# A nanobody against the helical surface of a Mycetocola Hpt domain

A methionine stands out on the helical surface of the target, an Hpt domain-containing protein from Mycetocola sp. Its flexible, sulfur-containing side chain belongs to a hydrophobic patch, flanked by arginines in one part of the site and acidic residues in another.

Target sequence: MVNIPLLTAPAPGDAGHPPLLDLLVLEVLLAELDQDDAGLDAFLEAFMSLWPERLRRVEKSITAGDHAAGFDSALSIKVSCSMVGASRLSACGARLESLIQAKRFDEAPAMLETLRTVGEQTLSALAAVRDRGLAA

Starting nanobody: QVQLQESGGGLVQSGGSLRLSCAASRNISSFLMIGWYRQAPGNQRELVASIIGGKMKFYVDSVKGRFTISRDIAENTVYLQMNSLNPEDTAVYYCKGEEAKGGKEYNYWGKGTQVTVSS

A model of the two together, with the target as the first chain:
Amino acid sequence: MVNIPLLTAPAPGDAGHPPLLDLLVLEVLLAELDQDDAGLDAFLEAFMSLWPERLRRVEKSITAGDHAAGFDSALSIKVSCSMVGASRLSACGARLESLIQAKRFDEAPAMLETLRTVGEQTLSALAAVRDRGLAA
Amino acid sequence: QVQLQESGGGLVQSGGSLRLSCAASRNISSFLMIGWYRQAPGNQRELVASIIGGKMKFYVDSVKGRFTISRDIAENTVYLQMNSLNPEDTAVYYCKGEEAKGGKEYNYWGKGTQVTVSS
Repeated sequence: MVNIPLLTAPAPGDAGHPPLLDLLVLEVLLAELDQDDAGLDAFLEAFMSLWPERLRRVEKSITAGDHAAGFDSALSIKVSCSMVGASRLSACGARLESLIQAKRFDEAPAMLETLRTVGEQTLSALAAVRDRGLAA
Repeated sequence: QVQLQESGGGLVQSGGSLRLSCAASRNISSFLMIGWYRQAPGNQRELVASIIGGKMKFYVDSVKGRFTISRDIAENTVYLQMNSLNPEDTAVYYCKGEEAKGGKEYNYWGKGTQVTVSS
């Protein structure tokens, strides 16, 4: 009896990080839109255009020590990113949300540079999807 | 300023159904996102379902196939039809709306409605 070897086992998350984009999420959204590519593009564009404001809100709230605004801002980032498949940026939002929930607000500022950097990378990846489409 | 008011919560037996309503104090057609979150005692508030741009519907995995989100623009109301409820769905359900105006984001929360699912 010959077992066909698995060419690759599922790797544990590379470097312990979620991917920048989970394209399966975007494929599910496109299916929900009955393959309306223009509708998906509009959704991605809205996300990308709103990201600077979301980053600004979270930076402002953390700098001011405003726990309620910080929590709401982090939750908004976590959720909106998960909806576009921005898994890594969503994880950054989730970590910030957890720090604020646990009242570890002095640790939250370290997340701001990460949010900025991963946010830029995420927007670039989404723009590539918009320009090439999912099938590419 | 937008006010959101939830209603339709209550006590229901496992397997039962409830329909939640979220009435907005003004037109919701311009909302970037409007939807439902829930929070069980001792847990963080979590997304349940949302409508984005008036078209795309998003559901967390635990409610797919059981819950349906919809909206009525004329009534400025968003609904959550919850079928096949189980005790794990017990939580306070909150309506949230998000607007983008002039490059700024505005977030509105309702006060919540209790949903309790008994065995």

Numbering runs sequentially along each chain and follows no antibody scheme. At the start, the nanobody's first two binding loops, CDR1 and CDR2, cover that methionine, target Met83, while CDR3 faces target Arg54 and Arg57 and the framework rests on target Leu75 and Val79. All structures and binding effects here come from computation, not experiment. Each round mutates the parent sequence, meaning the best design so far, and is judged against it.

## CDR2, CDR3 and the charged flanks

Round 1 changes Lys57 to Thr in CDR2 and Lys104 to Arg in CDR3. The first lysine only grazes target Glu32; the second lies against target Glu53, near the like charge of Arg56. The pair is predicted to stabilize the complex and is carried forward. Thr57 makes backbone and side-chain hydrogen bonds to Glu32, while Arg104 keeps the Glu53 contact without the close approach to Arg56. Either change could explain the gain.

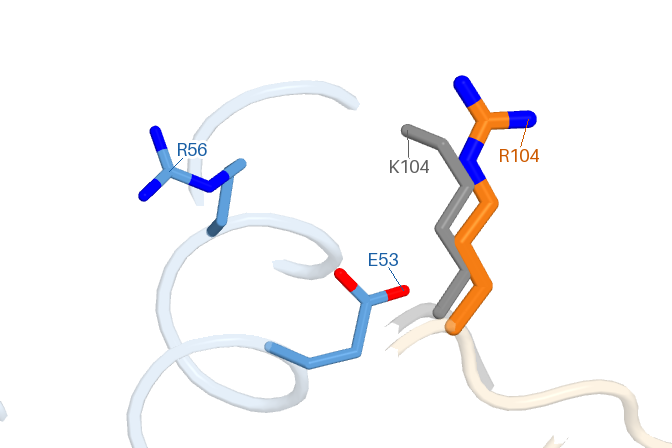
Lys104 to Arg, with the old side chain in gray, the new one in orange, and target Glu53 and Arg56 in blue. In every panel, a dashed line is a polar contact in that particular model; the text follows the consensus of the predictions, so the two can differ.

Round 2 shortens a CDR3 acid, Glu105 to Asp. The glutamate touches target Leu50, forms salt bridges with Arg54 and Arg57, and hydrogen bonds to Glu53 and Ser76. Predicted binding is essentially unchanged, so the parent sequence stays. Aspartate gives up Arg57 and Ser76 but keeps the Arg54 bridge and replaces binder Arg104 against Glu53, which may offset the losses.

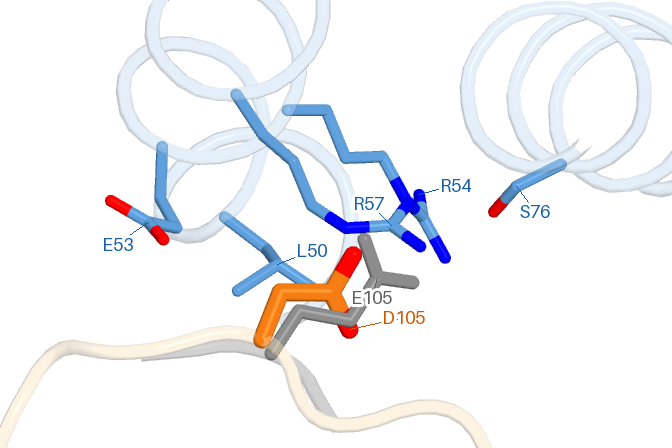
Glu105 to Asp, with target Leu50, Glu53, Arg54, Arg57 and Ser76.

Round 3 combines Met56 to Ala with Glu105 to Ser. Met56 of CDR2 lies against target Leu29, Leu33 and Phe43, and Glu105 bridges Arg54 and Arg57. The variant comes out ahead in the prediction and becomes the parent sequence. The nanobody shifts, placing Ala56 on target Glu32 and letting Ser105 hydrogen bond to Arg57. Some framework packing is lost, but binder Leu32 reaches target Phe43 and binder Lys55 pairs with target Asp34. Less bulk may permit a better seating, though neither mutation can be credited alone.

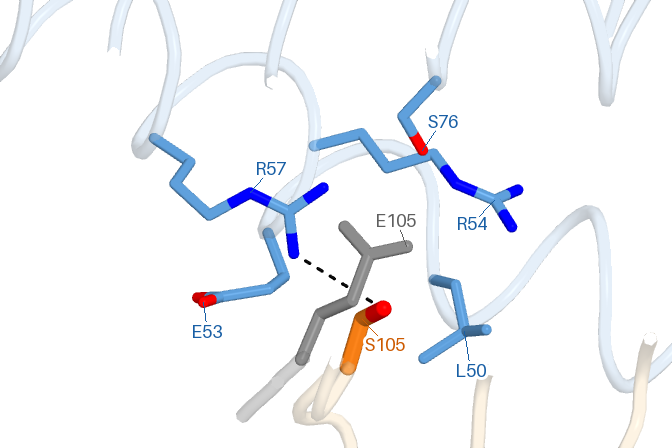
Glu105 to Ser, with target Leu50, Glu53, Arg54, Arg57 and Ser76.

## Around target Met83 and Arg54

Round 4 tests Met33 to Ser and Thr57 to Met. Met33 of CDR1 contacts target Ser80 and Met83, and Thr57 has a backbone hydrogen bond with target Glu32. The combination is expected to hurt and is dropped. Ser33 finds no lasting contact, Met57 merely brushes Glu32, and binder Lys55 loses its salt bridge. Lost packing and lost polar bonds may both contribute.

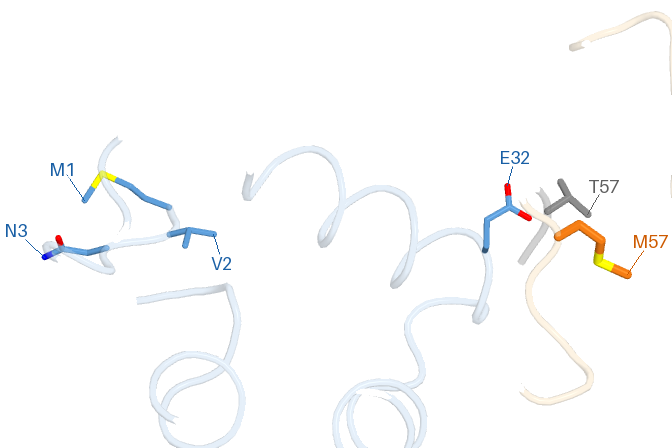
Thr57 to Met, beside target Met1, Val2, Asn3 and Glu32.

In round 5, Glu98 to Gly replaces a CDR3 side chain that forms a salt bridge with target Arg54. This single mutation is predicted to destabilize the complex severely and is rejected. The variant cannot be placed reliably on the target. The charge pair probably anchors CDR3, although glycine could also loosen the loop itself.

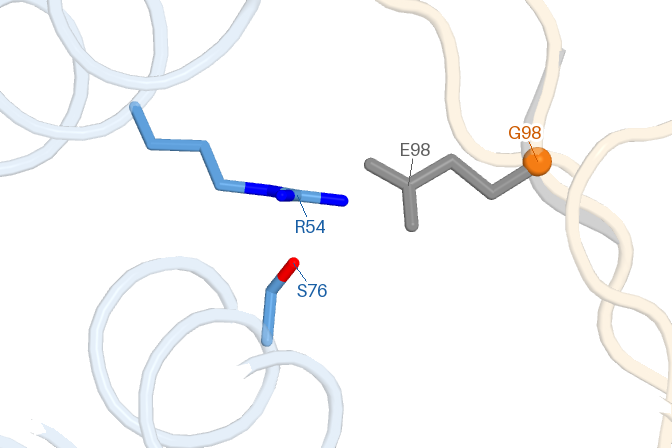
Glu98 to Gly, laid onto the earlier design's pose, with target Arg54 and Ser76.

Round 6 introduces Phe58 to Trp in CDR2 and Asn107 to Tyr in CDR3. Phe58 sits on target Ile4 and Met83, whereas Asn107 hardly reaches target Arg57. The variant is predicted to bind much more weakly and is set aside. Tyr107 hydrogen bonds to Arg54 and Arg57, but Trp58 holds no stable contact and binder Thr57 loses its backbone bond. The larger indole may fit poorly, though its effect is not isolated.

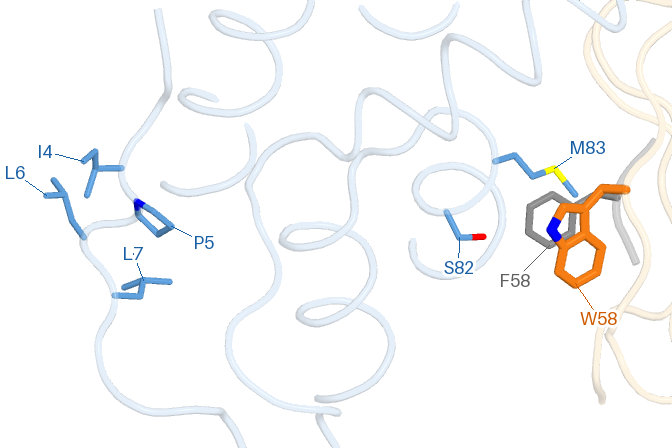
Phe58 to Trp, with target residues including Ile4, Leu6 and Met83.

## CDR2 and the hydrophobic patch

Round 7 changes Lys55 to Phe, where the CDR2 lysine lies along target Leu33 and pairs with Asp34. The mutation is predicted to diminish binding sharply and is not kept. The ring contacts target Leu33 and Phe43, but the salt bridge disappears, and binder Ala56 and Thr57 lose their hold on Glu32. Extra hydrophobic contact apparently cannot repay this disruption of the acidic flank.

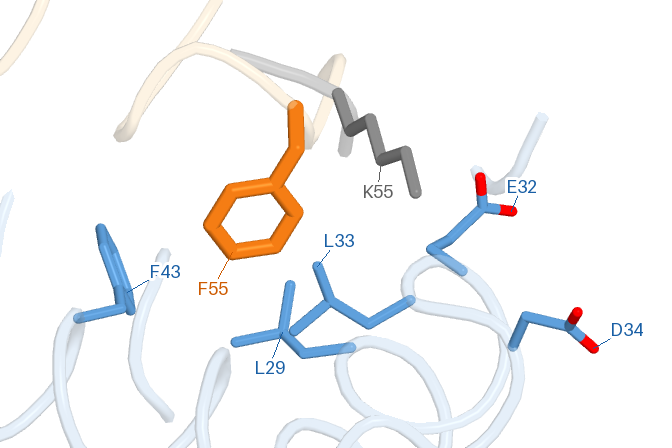
Lys55 to Phe, among target Leu29, Glu32, Leu33, Asp34 and Phe43.

Round 8 pairs Ile52 to Ser with Asn107 to Gln. Ile52 of CDR2 nestles among target Leu29, Phe43 and Met83, while Asn107 skims Arg57. The variant comes out far behind in the prediction and is discarded. No dependable binding arrangement emerges. Removing a branched hydrocarbon from the patch is the likelier cause, but the glutamine may share responsibility.

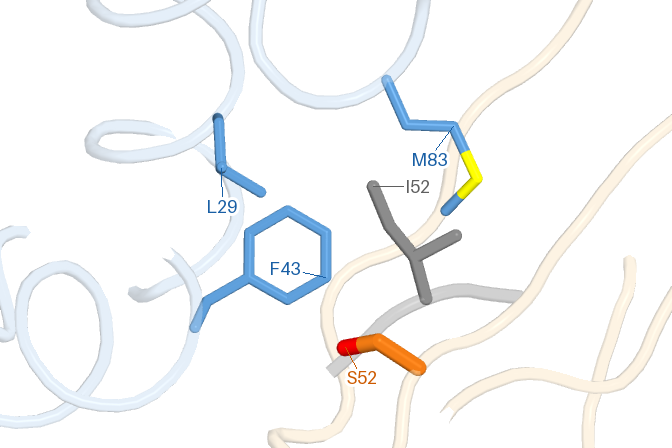
Ile52 to Ser, with target Leu29, Phe43 and Met83.

Round 9 makes one CDR2 mutation, Ser50 to Glu, where the serine scarcely meets target Met83. It is expected to hurt, and serine stays. The glutamate does reach Met83 and pack against it, but a carboxylate beside nonpolar surface probably sheds water without gaining a charged partner.

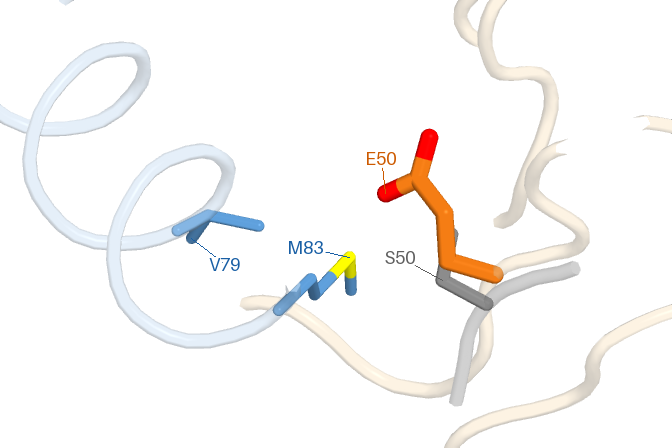
Ser50 to Glu, beside target Val79 and Met83.

Round 10 tries Ser50 to Lys, again at the fringe of target Met83, together with Ala56 to Ser, where alanine rests on target Glu32. The pair is predicted to destabilize the complex greatly, and neither mutation is retained. With no trustworthy placement, contacts cannot explain the result. A penalty for long, charged side chains at binder position 50 would fit this round and the preceding one.

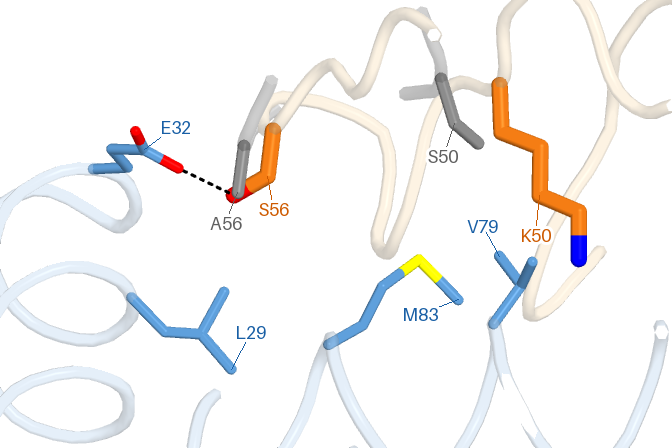
Ala56 to Ser and Ser50 to Lys, with target Leu29, Glu32, Val79 and Met83.

Round 11 changes Thr57 to Asp and Phe58 to Ile. The threonine has its backbone bond to target Glu32, and the phenylalanine covers target Ile4 and Met83. The prediction is about level, leaving the parent sequence in place. Asp57 makes only glancing contacts and Ile58 keeps just Ile4. Binder Lys55, however, trades target Asp34 for Asp36 and bonds to the Leu33 backbone, a rearrangement that may compensate.

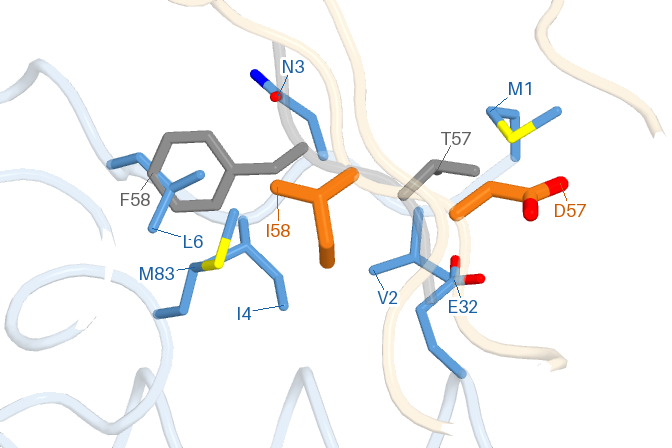
Phe58 to Ile and Thr57 to Asp, with target residues including Val2, Ile4, Glu32 and Met83.

## The arginine flank and neighboring nonpolar surface

Round 12 applies Ser105 to Glu, returning the starting residue where serine touches target Leu50 and hydrogen bonds to Arg57. The mutation is predicted to boost binding and enters the parent sequence. Glu105 forms salt bridges with Arg54 and Arg57, a plausible source of the gain, and binder Ala56 adds contact with target Leu33. In hindsight, Met56 to Ala probably drove the improvement in round 3.

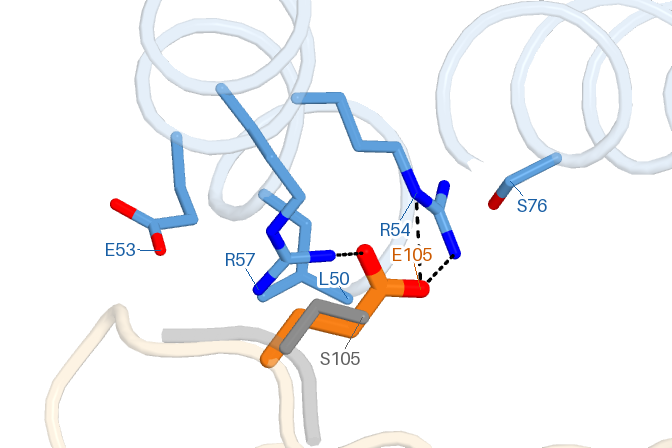
Ser105 to Glu, with target Leu50, Glu53, Arg54, Arg57 and Ser76.

Round 13 changes Ser50 to Asn, at the CDR2 position that grazes target Met83. The variant is predicted to bind more tightly and is adopted. Asn50 only brushes target Val79 and Met83, so its own contacts explain little. Binder Met33 gains packing against target Phe43 and Ser80, suggesting that the neutral amide helps indirectly.

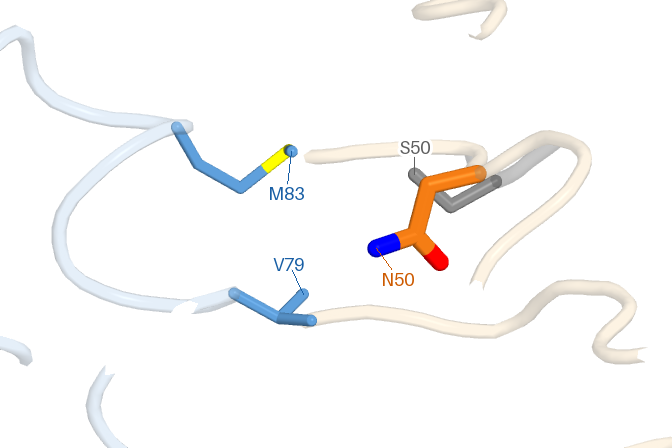
Ser50 to Asn, beside target Val79 and Met83.

Round 14 adds bulk through Gly53 to Val in CDR2 and Ala100 to Ile in CDR3. The glycine lightly meets target Leu33 and Phe43, and the alanine contacts target Leu50. Predicted binding hardly moves, and neither is carried forward. Val53 settles on Phe43 and Ile100 stays on Leu50, while binder Glu105 loses packing against Arg54. Both positions seem to have room, without net benefit from filling it.

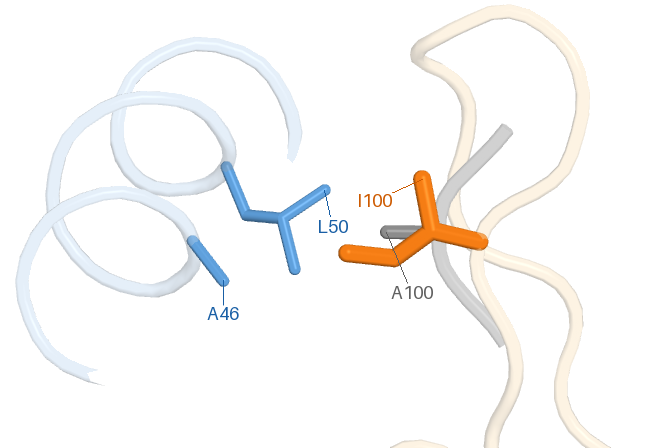
Ala100 to Ile, beside target Ala46 and Leu50.

Round 15 combines Asn50 to Glu with Asn107 to Arg. Both asparagines make marginal contacts, the first with target Val79 and Met83, the second with Arg57. The pair comes out behind in the prediction and is dropped. Glu50 presses on Met83, as in round 9. Arg107 forms a salt bridge with target Asp72 but approaches the positive Arg57, so either new charge could carry a cost.

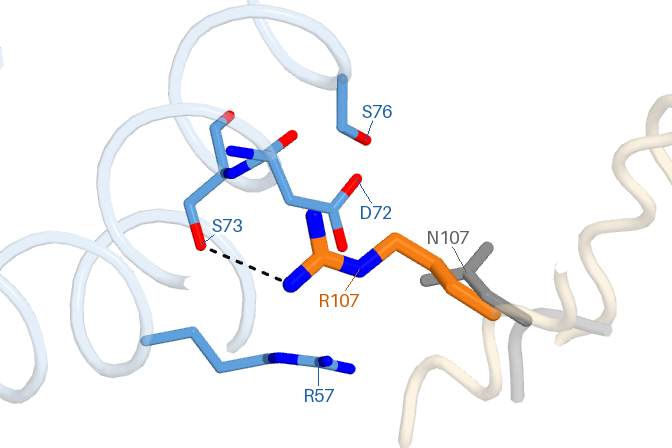
Asn107 to Arg, with target Arg57, Asp72, Ser73 and Ser76.

Round 16 alters CDR3 through Glu98 to Trp and Ala100 to Gln, replacing partners of target Arg54 and Leu50, respectively. The combination is expected to hurt badly and is rejected. No reliable bound structure results. As in round 5, losing the Glu98 carboxylate is a likely cause, although added bulk may also matter.

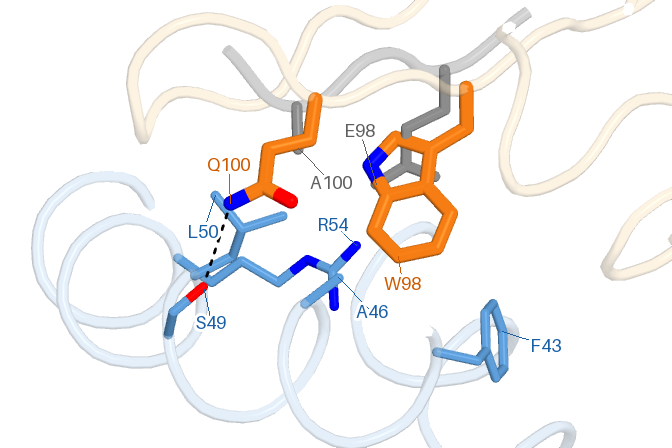
Glu98 to Trp and Ala100 to Gln, with target Phe43, Ala46, Ser49, Leu50 and Arg54.

## The rim at target Glu32

Round 17 makes Ala56 to Phe and Thr57 to Lys. The alanine lies against target Glu32 and Leu33, and the threonine hydrogen bonds to Glu32. The variant is predicted to bind far more weakly and is not retained. Phe56 reaches target Leu33 and Phe43, Lys57 has no persistent partner, and binder Leu32 and Met33 both leave Phe43. Like the original methionine, a large residue at position 56 may keep CDR1 from that ring.

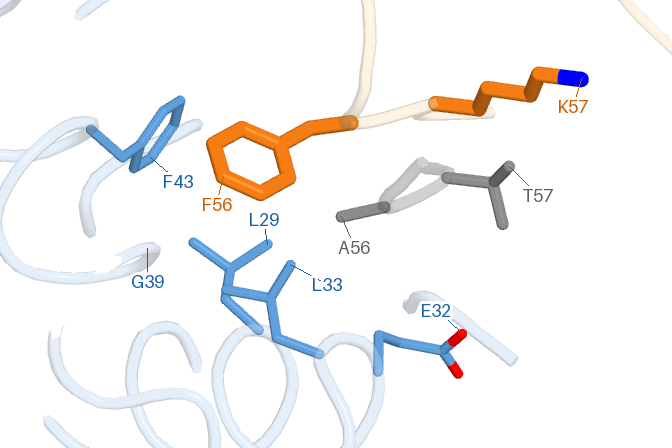
Ala56 to Phe and Thr57 to Lys, with target Leu29, Glu32, Leu33, Gly39 and Phe43.

Round 18 joins Thr57 to Lys with Asn107 to Tyr, replacing the threonine bonded to target Glu32 and the asparagine that skims target Arg57. Together they are predicted to diminish binding, so the parent sequence stands. Tyr107 hydrogen bonds to target Arg57 and Ser76, while Lys57 scarcely reaches Glu32 despite its opposite charge. The lost threonine bonds may outweigh the new ones, or the tyrosine may have its own cost.

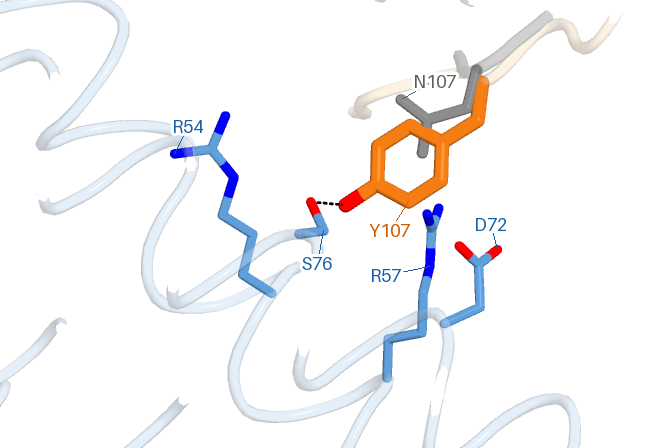
Asn107 to Tyr, with target Arg54, Arg57, Asp72 and Ser76.

## The interface as a whole

The best design is that of round 13, which comes out far ahead of the start in the prediction, with a confidently modelled interface. It carries Ser50 to Asn, Met56 to Ala, Lys57 to Thr and Lys104 to Arg.

Final nanobody: QVQLQESGGGLVQSGGSLRLSCAASRNISSFLMIGWYRQAPGNQRELVANIIGGKATFYVDSVKGRFTISRDIAENTVYLQMNSLNPEDTAVYYCKGEEAKGGREYNYWGKGTQVTVSS

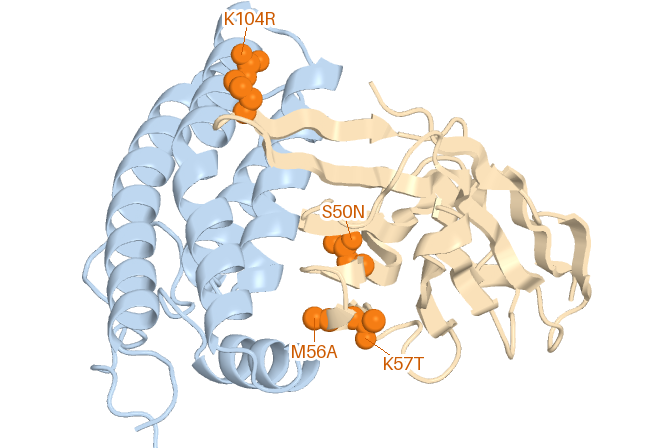
The whole final complex, with the target in pale blue, the binder in pale orange and side chains that differ from the start as orange spheres.

The predictions favor a hydrophobic center held between complementary charges. Binder Leu32, Met33, Ile52 and Phe58 cover the patch around target Phe43 and Met83, supported by framework Tyr37 and Leu47 on target Val79. On the arginine flank, they favor binder Glu98 opposite target Arg54 and an acid, glutamate or aspartate, at position 105. On the acidic flank, they favor binder Lys55 opposite target Asp34, a small alanine at 56, and a hydrogen-bonding threonine at 57, although Asp57 with Ile58 is tolerated. Binder position 50 does best with neutral asparagine.

The changes to avoid, by these predictions, are removing the charges of Glu98 or Lys55 and placing a charge at position 50. Paired mutations also caution, less decisively, against serine at binder positions 33 or 52, bulk at 56, lysine at 57 and tryptophan at 58. Additional contacts are not sufficient in themselves, since no variant with a larger residue at position 107 is predicted to bind more tightly.